The target was a DUF4258 domain-containing protein from unclassified Euryarchaeota.

Target sequence: MLPFDIDEISIDVSKHFRNTWMRKWNWDQFDLREALREAYRVSRLGGMKWEVFVRKHGGKKLVIVYDAQTEEVFVITGAEG

Starting nanobody, numbered sequentially along the chain: QVQLQESGGGLVQAGGSLRLSCAASGTIDRIRIMGWYRQAPGKERELVASITSRGRTEYADSVKGRFTISRDNAKNTVYLQMNSLKPEDTAVYYCAVEVLYLSGLGTTEYYWGQGTQVTVSS

Co-folded model of the target and the binder:
Amino acid sequence: MLPFDIDEISIDVSKHFRNTWMRKWNWDQFDLREALREAYRVSRLGGMKWEVFVRKHGGKKLVIVYDAQTEEVFVITGAEG
Amino acid sequence: QVQLQESGGGLVQAGGSLRLSCAASGTIDRIRIMGWYRQAPGKERELVASITSRGRTEYADSVKGRFTISRDNAKNTVYLQMNSLKPEDTAVYYCAVEVLYLSGLGTTEYYWGQGTQVTVSS
Repeated sequence: MLPFDIDEISIDVSKHFRNTWMRKWNWDQFDLREALREAYRVSRLGGMKWEVFVRKHGGKKLVIVYDAQTEEVFVITGAEG
Repeated sequence: QVQLQESGGGLVQAGGSLRLSCAASGTIDRIRIMGWYRQAPGKERELVASITSRGRTEYADSVKGRFTISRDNAKNTVYLQMNSLKPEDTAVYYCAVEVLYLSGLGTTEYYWGQGTQVTVSS
């Protein structure tokens, strides 16, 4: 279960995630939010950093920074599987 | 290292207006919160107004309706528009920012300006 409200959270992405993974996966911002909504595994790496596993045309992993105070998520990078 | 450059303070008659500015520069990933604090002689420093990266604002009760905080995220600059100034607003005003660094596990650092004097005469 996500540590934040997917309908209220602000989502931004690193240049790396946008230019590499979103481009490869052909995702726009709506695709990213939908993928996070469908998260099936979430684990905290420590501090503000989390791993989120989503199923959207295959398994994918997102590494995010979640700032609970500002209600913002920053997607840092991704991976297949 | 982050440096804050404040401007806009001075002497003004009661009922007048001033606009404070504070620009942040240096190594900055994201600025979570920008704000203004003030300290009058013999008093503790108090929050005047703050604004988050998403634009959510908070105001001290004593300034609500008279002061407006805003920020320009592209310029890393926060502004405080102070209207209907009262002698009780006389203080040194400090800019403060909280920076989020996205490296590692996500860490925050606080930075303070040197302060700018605001004096409101009757």

All structures and changes in binding described here were computed, not measured.

In the first round, S53T in CDR2 made the nanobody a poorer predicted binder. Its Ser53 had formed a hydrogen bond with the target's Glu72, whereas the variant could not be placed reliably on the target. Threonine keeps the hydroxyl, so its added methyl group may have been hard to accommodate. The starting sequence remained the working design.

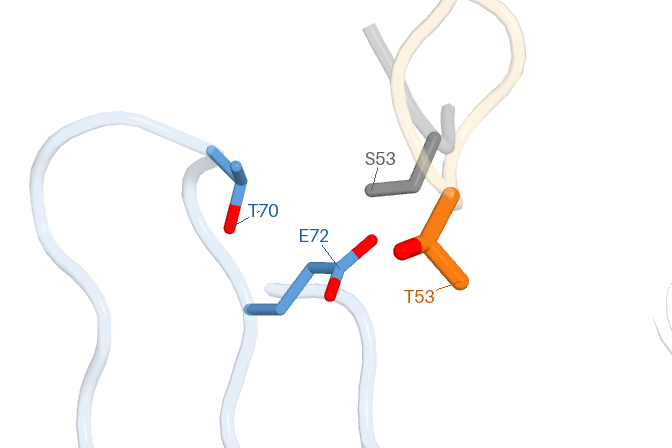
Close-up of S53T, with the old side chain in gray, the new one in orange and target residues Thr70 and Glu72 in blue. Dashes in these pictures mark polar contacts in a single prediction; the text goes by what most predictions agree on, which may be fewer bonds.

The CDR1 replacement I28F was superior by the score and was carried forward. Neither isoleucine nor phenylalanine made a persistent contact with the target, so the contacts did not explain the gain.

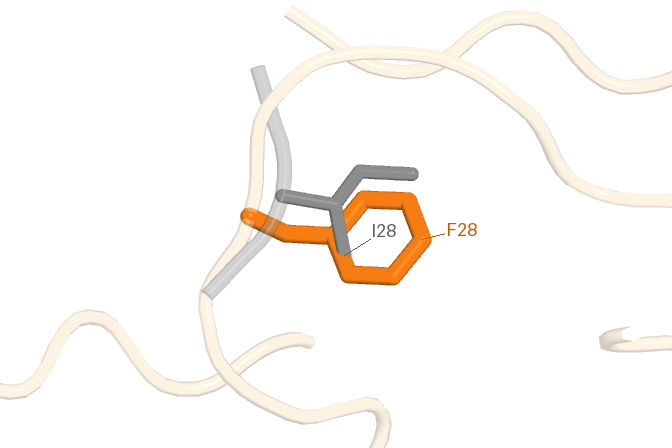
Close-up of I28F, with no target residue near enough to be drawn.

R30T, also in CDR1, was about level with the working design by the score and was not adopted. The binder's Arg30 had formed salt bridges with target residues Asp12 and Glu72 while resting against Phe74. Threonine kept only the Phe74 contact, suggesting that these salt bridges contributed little net benefit.

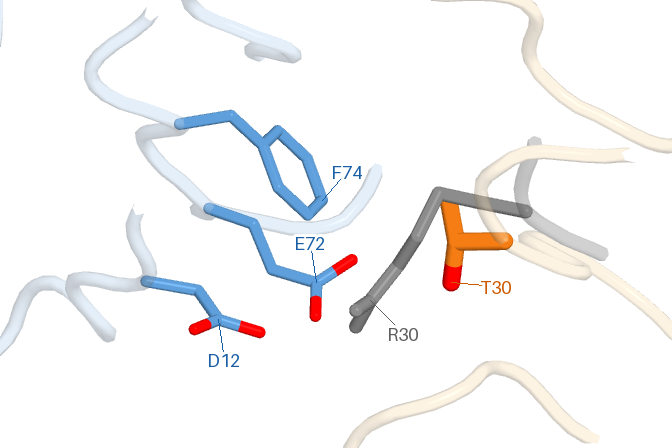
Close-up of R30T with target residues Asp12, Glu72 and Phe74.

With R54F in CDR2, the nanobody underperformed in silico. Its Arg54 had formed a salt bridge with the target's Glu71, hydrogen-bonded to the backbone of Glu8 and Glu71, and lain against Ser10 and Glu72. Phenylalanine packed along Ser10, Ile11, Asp12 and Glu72 but made none of the polar bonds. Elsewhere, the binder's Ile33 and Thr52 reached the target's Thr70, and Leu100 took over the contact with target Val65 from Leu102. The added packing apparently did not compensate for losing a positive charge on this acidic surface.

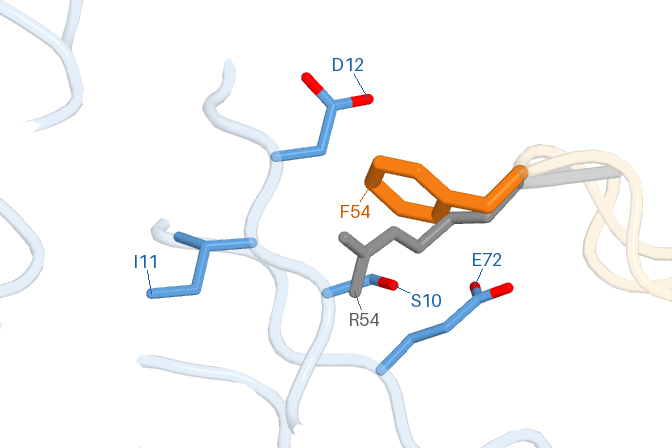
Close-up of R54F with target residues Ser10, Ile11, Asp12 and Glu72, the old binder superimposed on the new pose.

R54I, at the same position, gave a far poorer predicted binder. No dependable model of the complex emerged. Like phenylalanine, isoleucine has no charge or side-chain hydrogen-bond donor, which supported the inference that this site favored arginine's long, polar reach. Arg54 stayed in the working design.

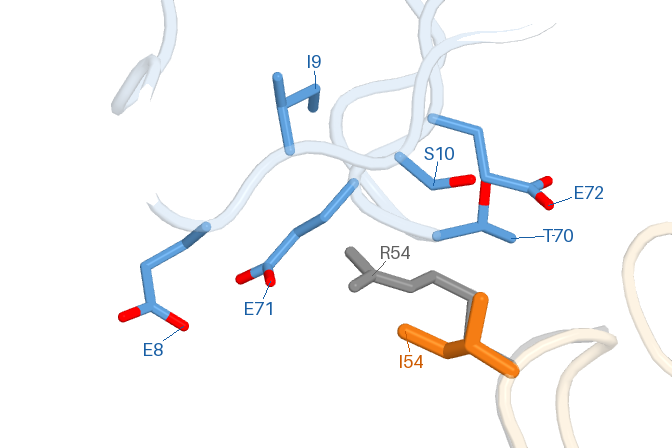
Close-up of R54I with target residues Glu8, Ile9, Ser10, Thr70, Glu71 and Glu72, the variant superimposed on the earlier design's pose.

The next round combined R30I/G104L, in CDR1 and CDR3, and the result was far inferior by the score. The binder's Ile30 kept the contact with target Phe74 but lacked the salt bridges. Gly104 had made a backbone hydrogen bond to target Lys49, whereas Leu104 held no lasting contact. The binder's Leu100 also moved from target Met48 to Val65, and its Leu102 from Val65 to Ser14. Since threonine had been tolerated at position 30, disturbance of CDR3 was a plausible cause, although the replacements were not tested separately.

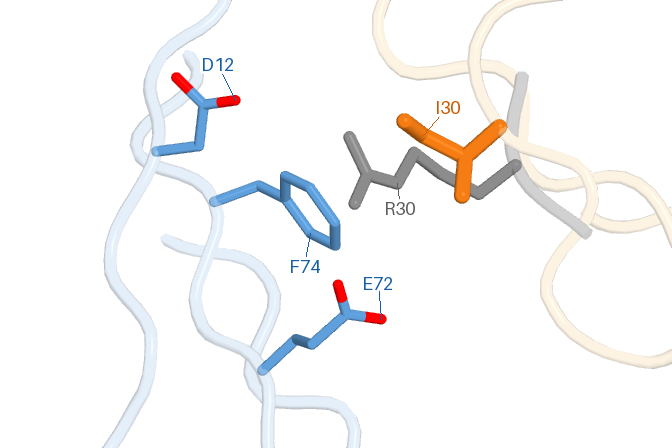
Close-up of R30I with target residues Asp12, Glu72 and Phe74.

G106S in CDR3 underperformed by a wide margin in silico. The binder's Gly106 had only grazed the target's Met48, yet the serine variant had no well-defined binding position. Glycine permits backbone angles that other residues disfavor, so it may have mattered more for the shape of the loop than for direct contact.

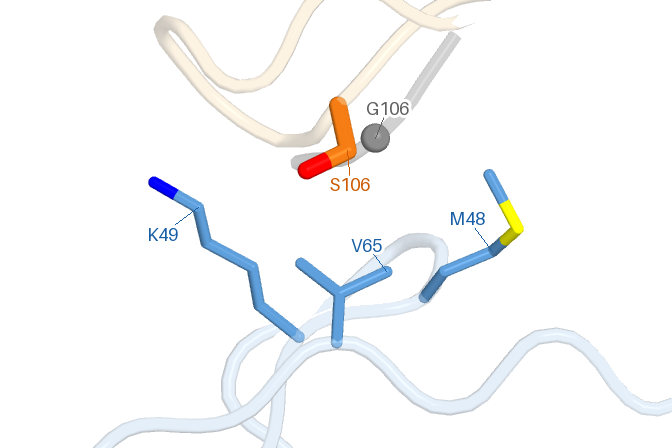
Close-up of G106S with target residues Met48, Lys49 and Val65.

Tested alone, G104Q likewise produced a much poorer predicted binder. The variant could not be modelled on the target with confidence, leaving the fate of the backbone bond to target Lys49 unknown. Together with the leucine variant, this suggested that the CDR3 turn had difficulty accepting a side chain at position 104, whether polar or nonpolar.

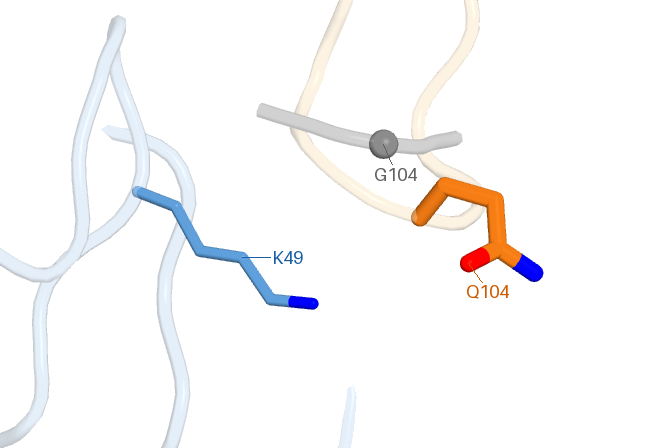
Close-up of G104Q with target residue Lys49.

I33L in CDR1 performed about as well as the working design in silico and was set aside. The binder's Ile33 had only brushed the target's Gln69, and leucine made no consistent contact. Little appeared to depend on which isomer occupied this peripheral position.

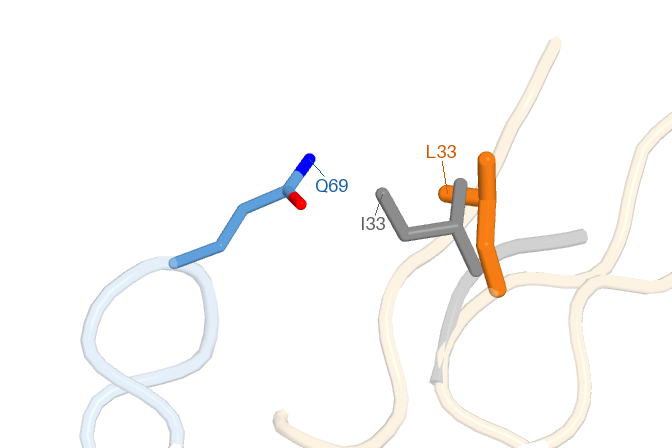
Close-up of I33L with target residue Gln69.

The double replacement R30G/S53T was greatly inferior by the score. It removed the side chain that had engaged target residues Asp12, Glu72 and Phe74 and altered the serine bonded to Glu72, and the resulting pose was uncertain. S53T had already been unfavorable alone. Glycine may have added to the penalty by giving up the Phe74 packing that threonine had preserved at position 30, but its effect was not isolated.

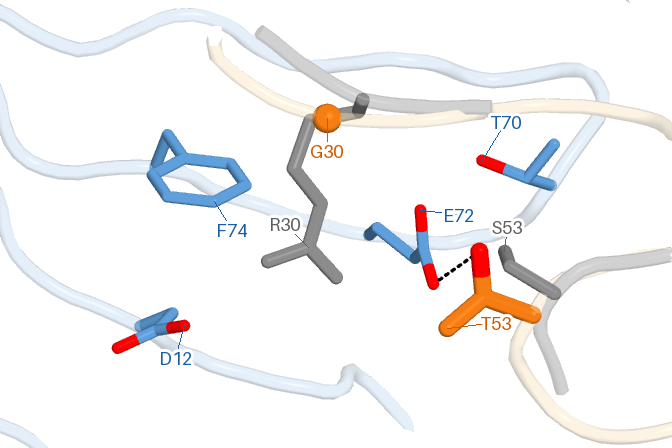
Close-up of R30G/S53T with target residues Asp12, Thr70, Glu72 and Phe74.

I31V/L102F, in CDR1 and CDR3, yielded a far better predicted binder and became the working design. Position 31 had no stable target contact before or after. The binder's Phe102 covered the same target residues as Leu102 had, namely Val65, Phe74 and Ile76, and added a backbone hydrogen bond to Lys49. An aromatic ring could plausibly fill this hydrophobic strand surface more completely and help seat the loop. The gain nevertheless belonged to the pair, since neither replacement was tried alone.

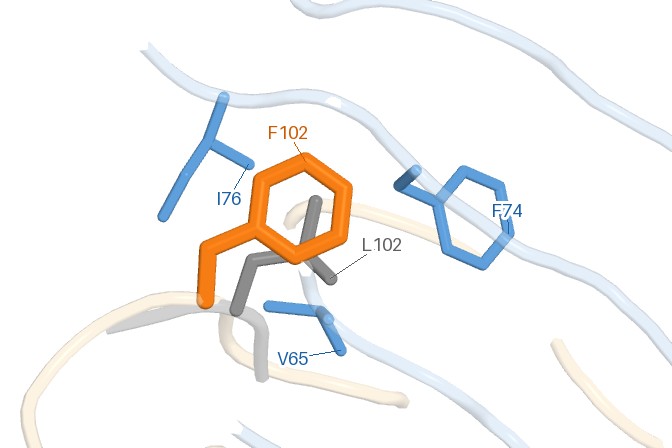
Close-up of L102F with target residues Val65, Phe74 and Ile76.

After T107S in CDR3, the design was essentially unchanged by the score. The binder's Thr107 had made no sustained contact, and serine came only marginally into contact with the target's Met48. The methyl group seemed dispensable, but with no gain the working design kept threonine.

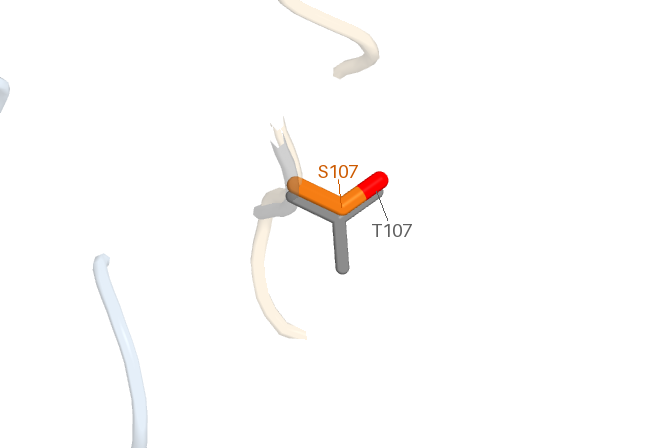
Close-up of T107S, with no target residue near enough to be drawn.

The G106D variant strongly underperformed the working design in silico. Where the binder's glycine had lightly touched target Met48 and Lys49, aspartate packed against both and formed a salt bridge with Lys49 and a hydrogen bond to its backbone. However, the binder's Leu105 lost its packing on target Gly46 and its main-chain bond with Met48, and Leu100 lost target Phe74. A complementary charge thus appeared to come at the cost of the surrounding loop's fit.

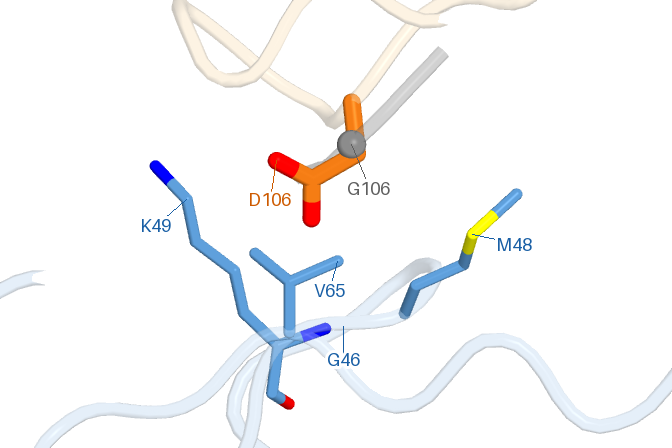
Close-up of G106D with target residues Gly46, Met48, Lys49 and Val65.

Shortening a CDR3 side chain through E98D gave a better predicted binder, and the replacement was retained. Neither acidic residue contacted the target consistently, but the binder's Arg30 gained a hydrogen bond to the backbone of target Val13. The benefit was probably indirect, perhaps arising from a small adjustment of the loops.

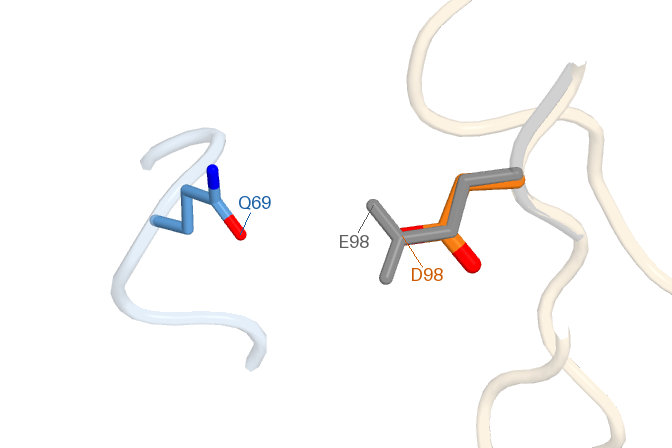
Close-up of E98D with target residue Gln69.

G106Y was markedly inferior by the score. In place of glycine's faint contacts, the tyrosine packed against target Lys49, Val65 and Ile76. Meanwhile the binder's Leu100 lost target Val65, Phe102 lost its backbone bond to Lys49, and Arg30 lost its bond to Val13. The ring may have competed for surface that CDR3 already covered. With serine, aspartate and tyrosine all unfavorable, the simplest inference was that the loop needed glycine here.

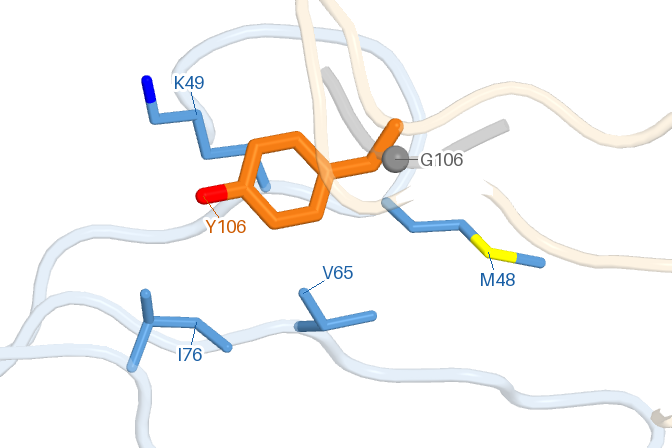
Close-up of G106Y with target residues Met48, Lys49, Val65 and Ile76.

Introducing T108P into CDR3 made the nanobody a much poorer predicted binder. Both threonine and proline only skimmed the target's Met48, and the contact changes lay elsewhere. The binder's Leu100 lost target Phe74, while Arg30 and Arg54 lost their bonds to the backbone of target Val13 and Glu8, respectively. New contacts, including salt bridges from the binder's Arg30 to target Glu72 and from Arg56 to Glu71, did not compensate. Proline restricts the backbone and lacks an amide hydrogen, and may therefore have distorted the loop.

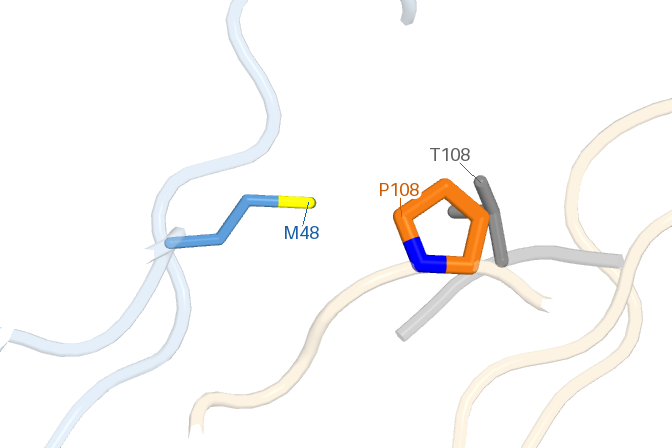
Close-up of T108P with target residue Met48.

With L100T in CDR3, the design underperformed substantially in silico. The binder's Leu100 had spanned target Met48, Val65 and Phe74, of which threonine reached only Met48. The binder's Arg30 also exchanged its bonds with target Asp12 and Val13 for a salt bridge with Glu72, and Arg54 lost its bond to Glu8. The shorter, more polar side chain probably left the hydrophobic patch incompletely covered.

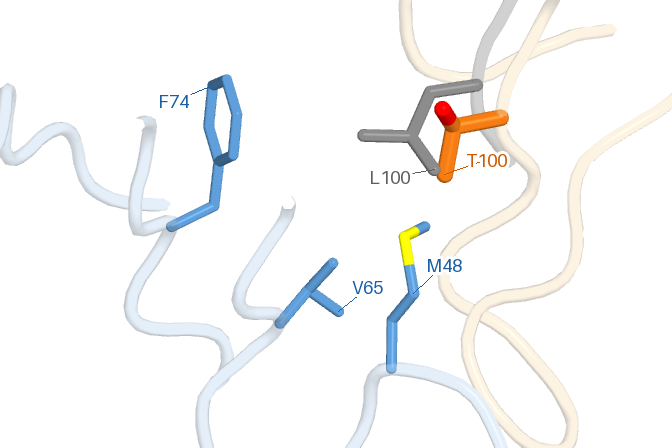
Close-up of L100T with target residues Met48, Val65 and Phe74.

R54Y/G104R, in CDR2 and CDR3, was far inferior by the score. The binder's Tyr54 still lay against target Ser10 and Glu72 and hydrogen-bonded to the backbone of Ile11, but lacked arginine's bonds to Glu8 and Glu71. Arg104 did not maintain glycine's backbone bond to target Lys49. The binder also gained contacts with target Thr70 while its Leu100 lost Phe74. Both positions had been sensitive to single replacements, so either change could have contributed.

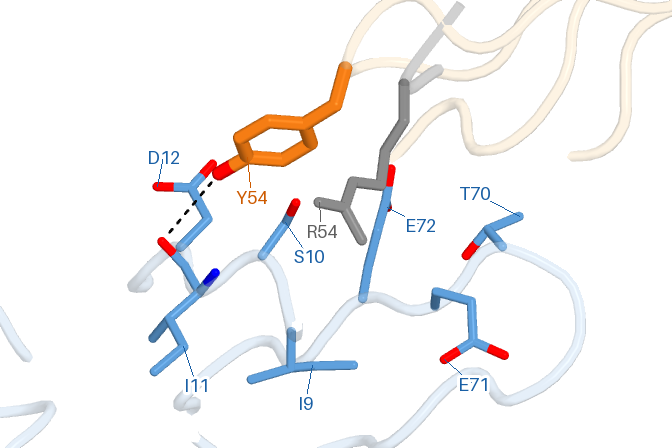
Close-up of R54Y with target residues Ile9, Ser10, Ile11, Asp12, Thr70, Glu71 and Glu72.

The best design overall carried I28F/I31V/E98D/L102F. It was a far better predicted binder than the starting nanobody, and its interface was modelled with confidence.

Final sequence: QVQLQESGGGLVQAGGSLRLSCAASGTFDRVRIMGWYRQAPGKERELVASITSRGRTEYADSVKGRFTISRDNAKNTVYLQMNSLKPEDTAVYYCAVDVLYFSGLGTTEYYWGQGTQVTVSS

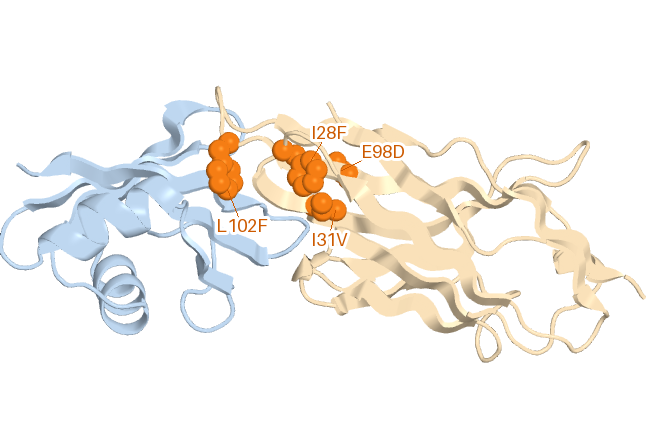
The whole final complex, with the target in pale blue, the binder in pale orange and the side chains that differ from the start as orange spheres.

Taken together, the predictions favored a binder that covered the target's hydrophobic patch of Met48, Val65, Phe74 and Ile76 with large nonpolar side chains: leucine at position 100 and, as tested alongside Val31, phenylalanine at 102. They also favored a CDR3 whose backbone, at Phe102, Gly104 and Leu105, bonded to target Met48 and Lys49, with glycines kept at 104 and 106.

On the target's acidic surface, the predictions favored the binder's Arg54 against Glu71 and the Glu8 backbone, and the small Ser53 against Glu72. The binder's Arg32 paired with target Asp67 and Gln69, and Arg56 with the Gln69 backbone, although neither arginine was varied. Position 30 packed on target Phe74 and accepted threonine in place of arginine, while Phe28 and Asp98 helped without steady contacts of their own. The changes to avoid, by these predictions, were side chains at binder positions 104 and 106, proline at 108, threonine at 53 or 100, and nonpolar residues at 54, even where they created new contacts.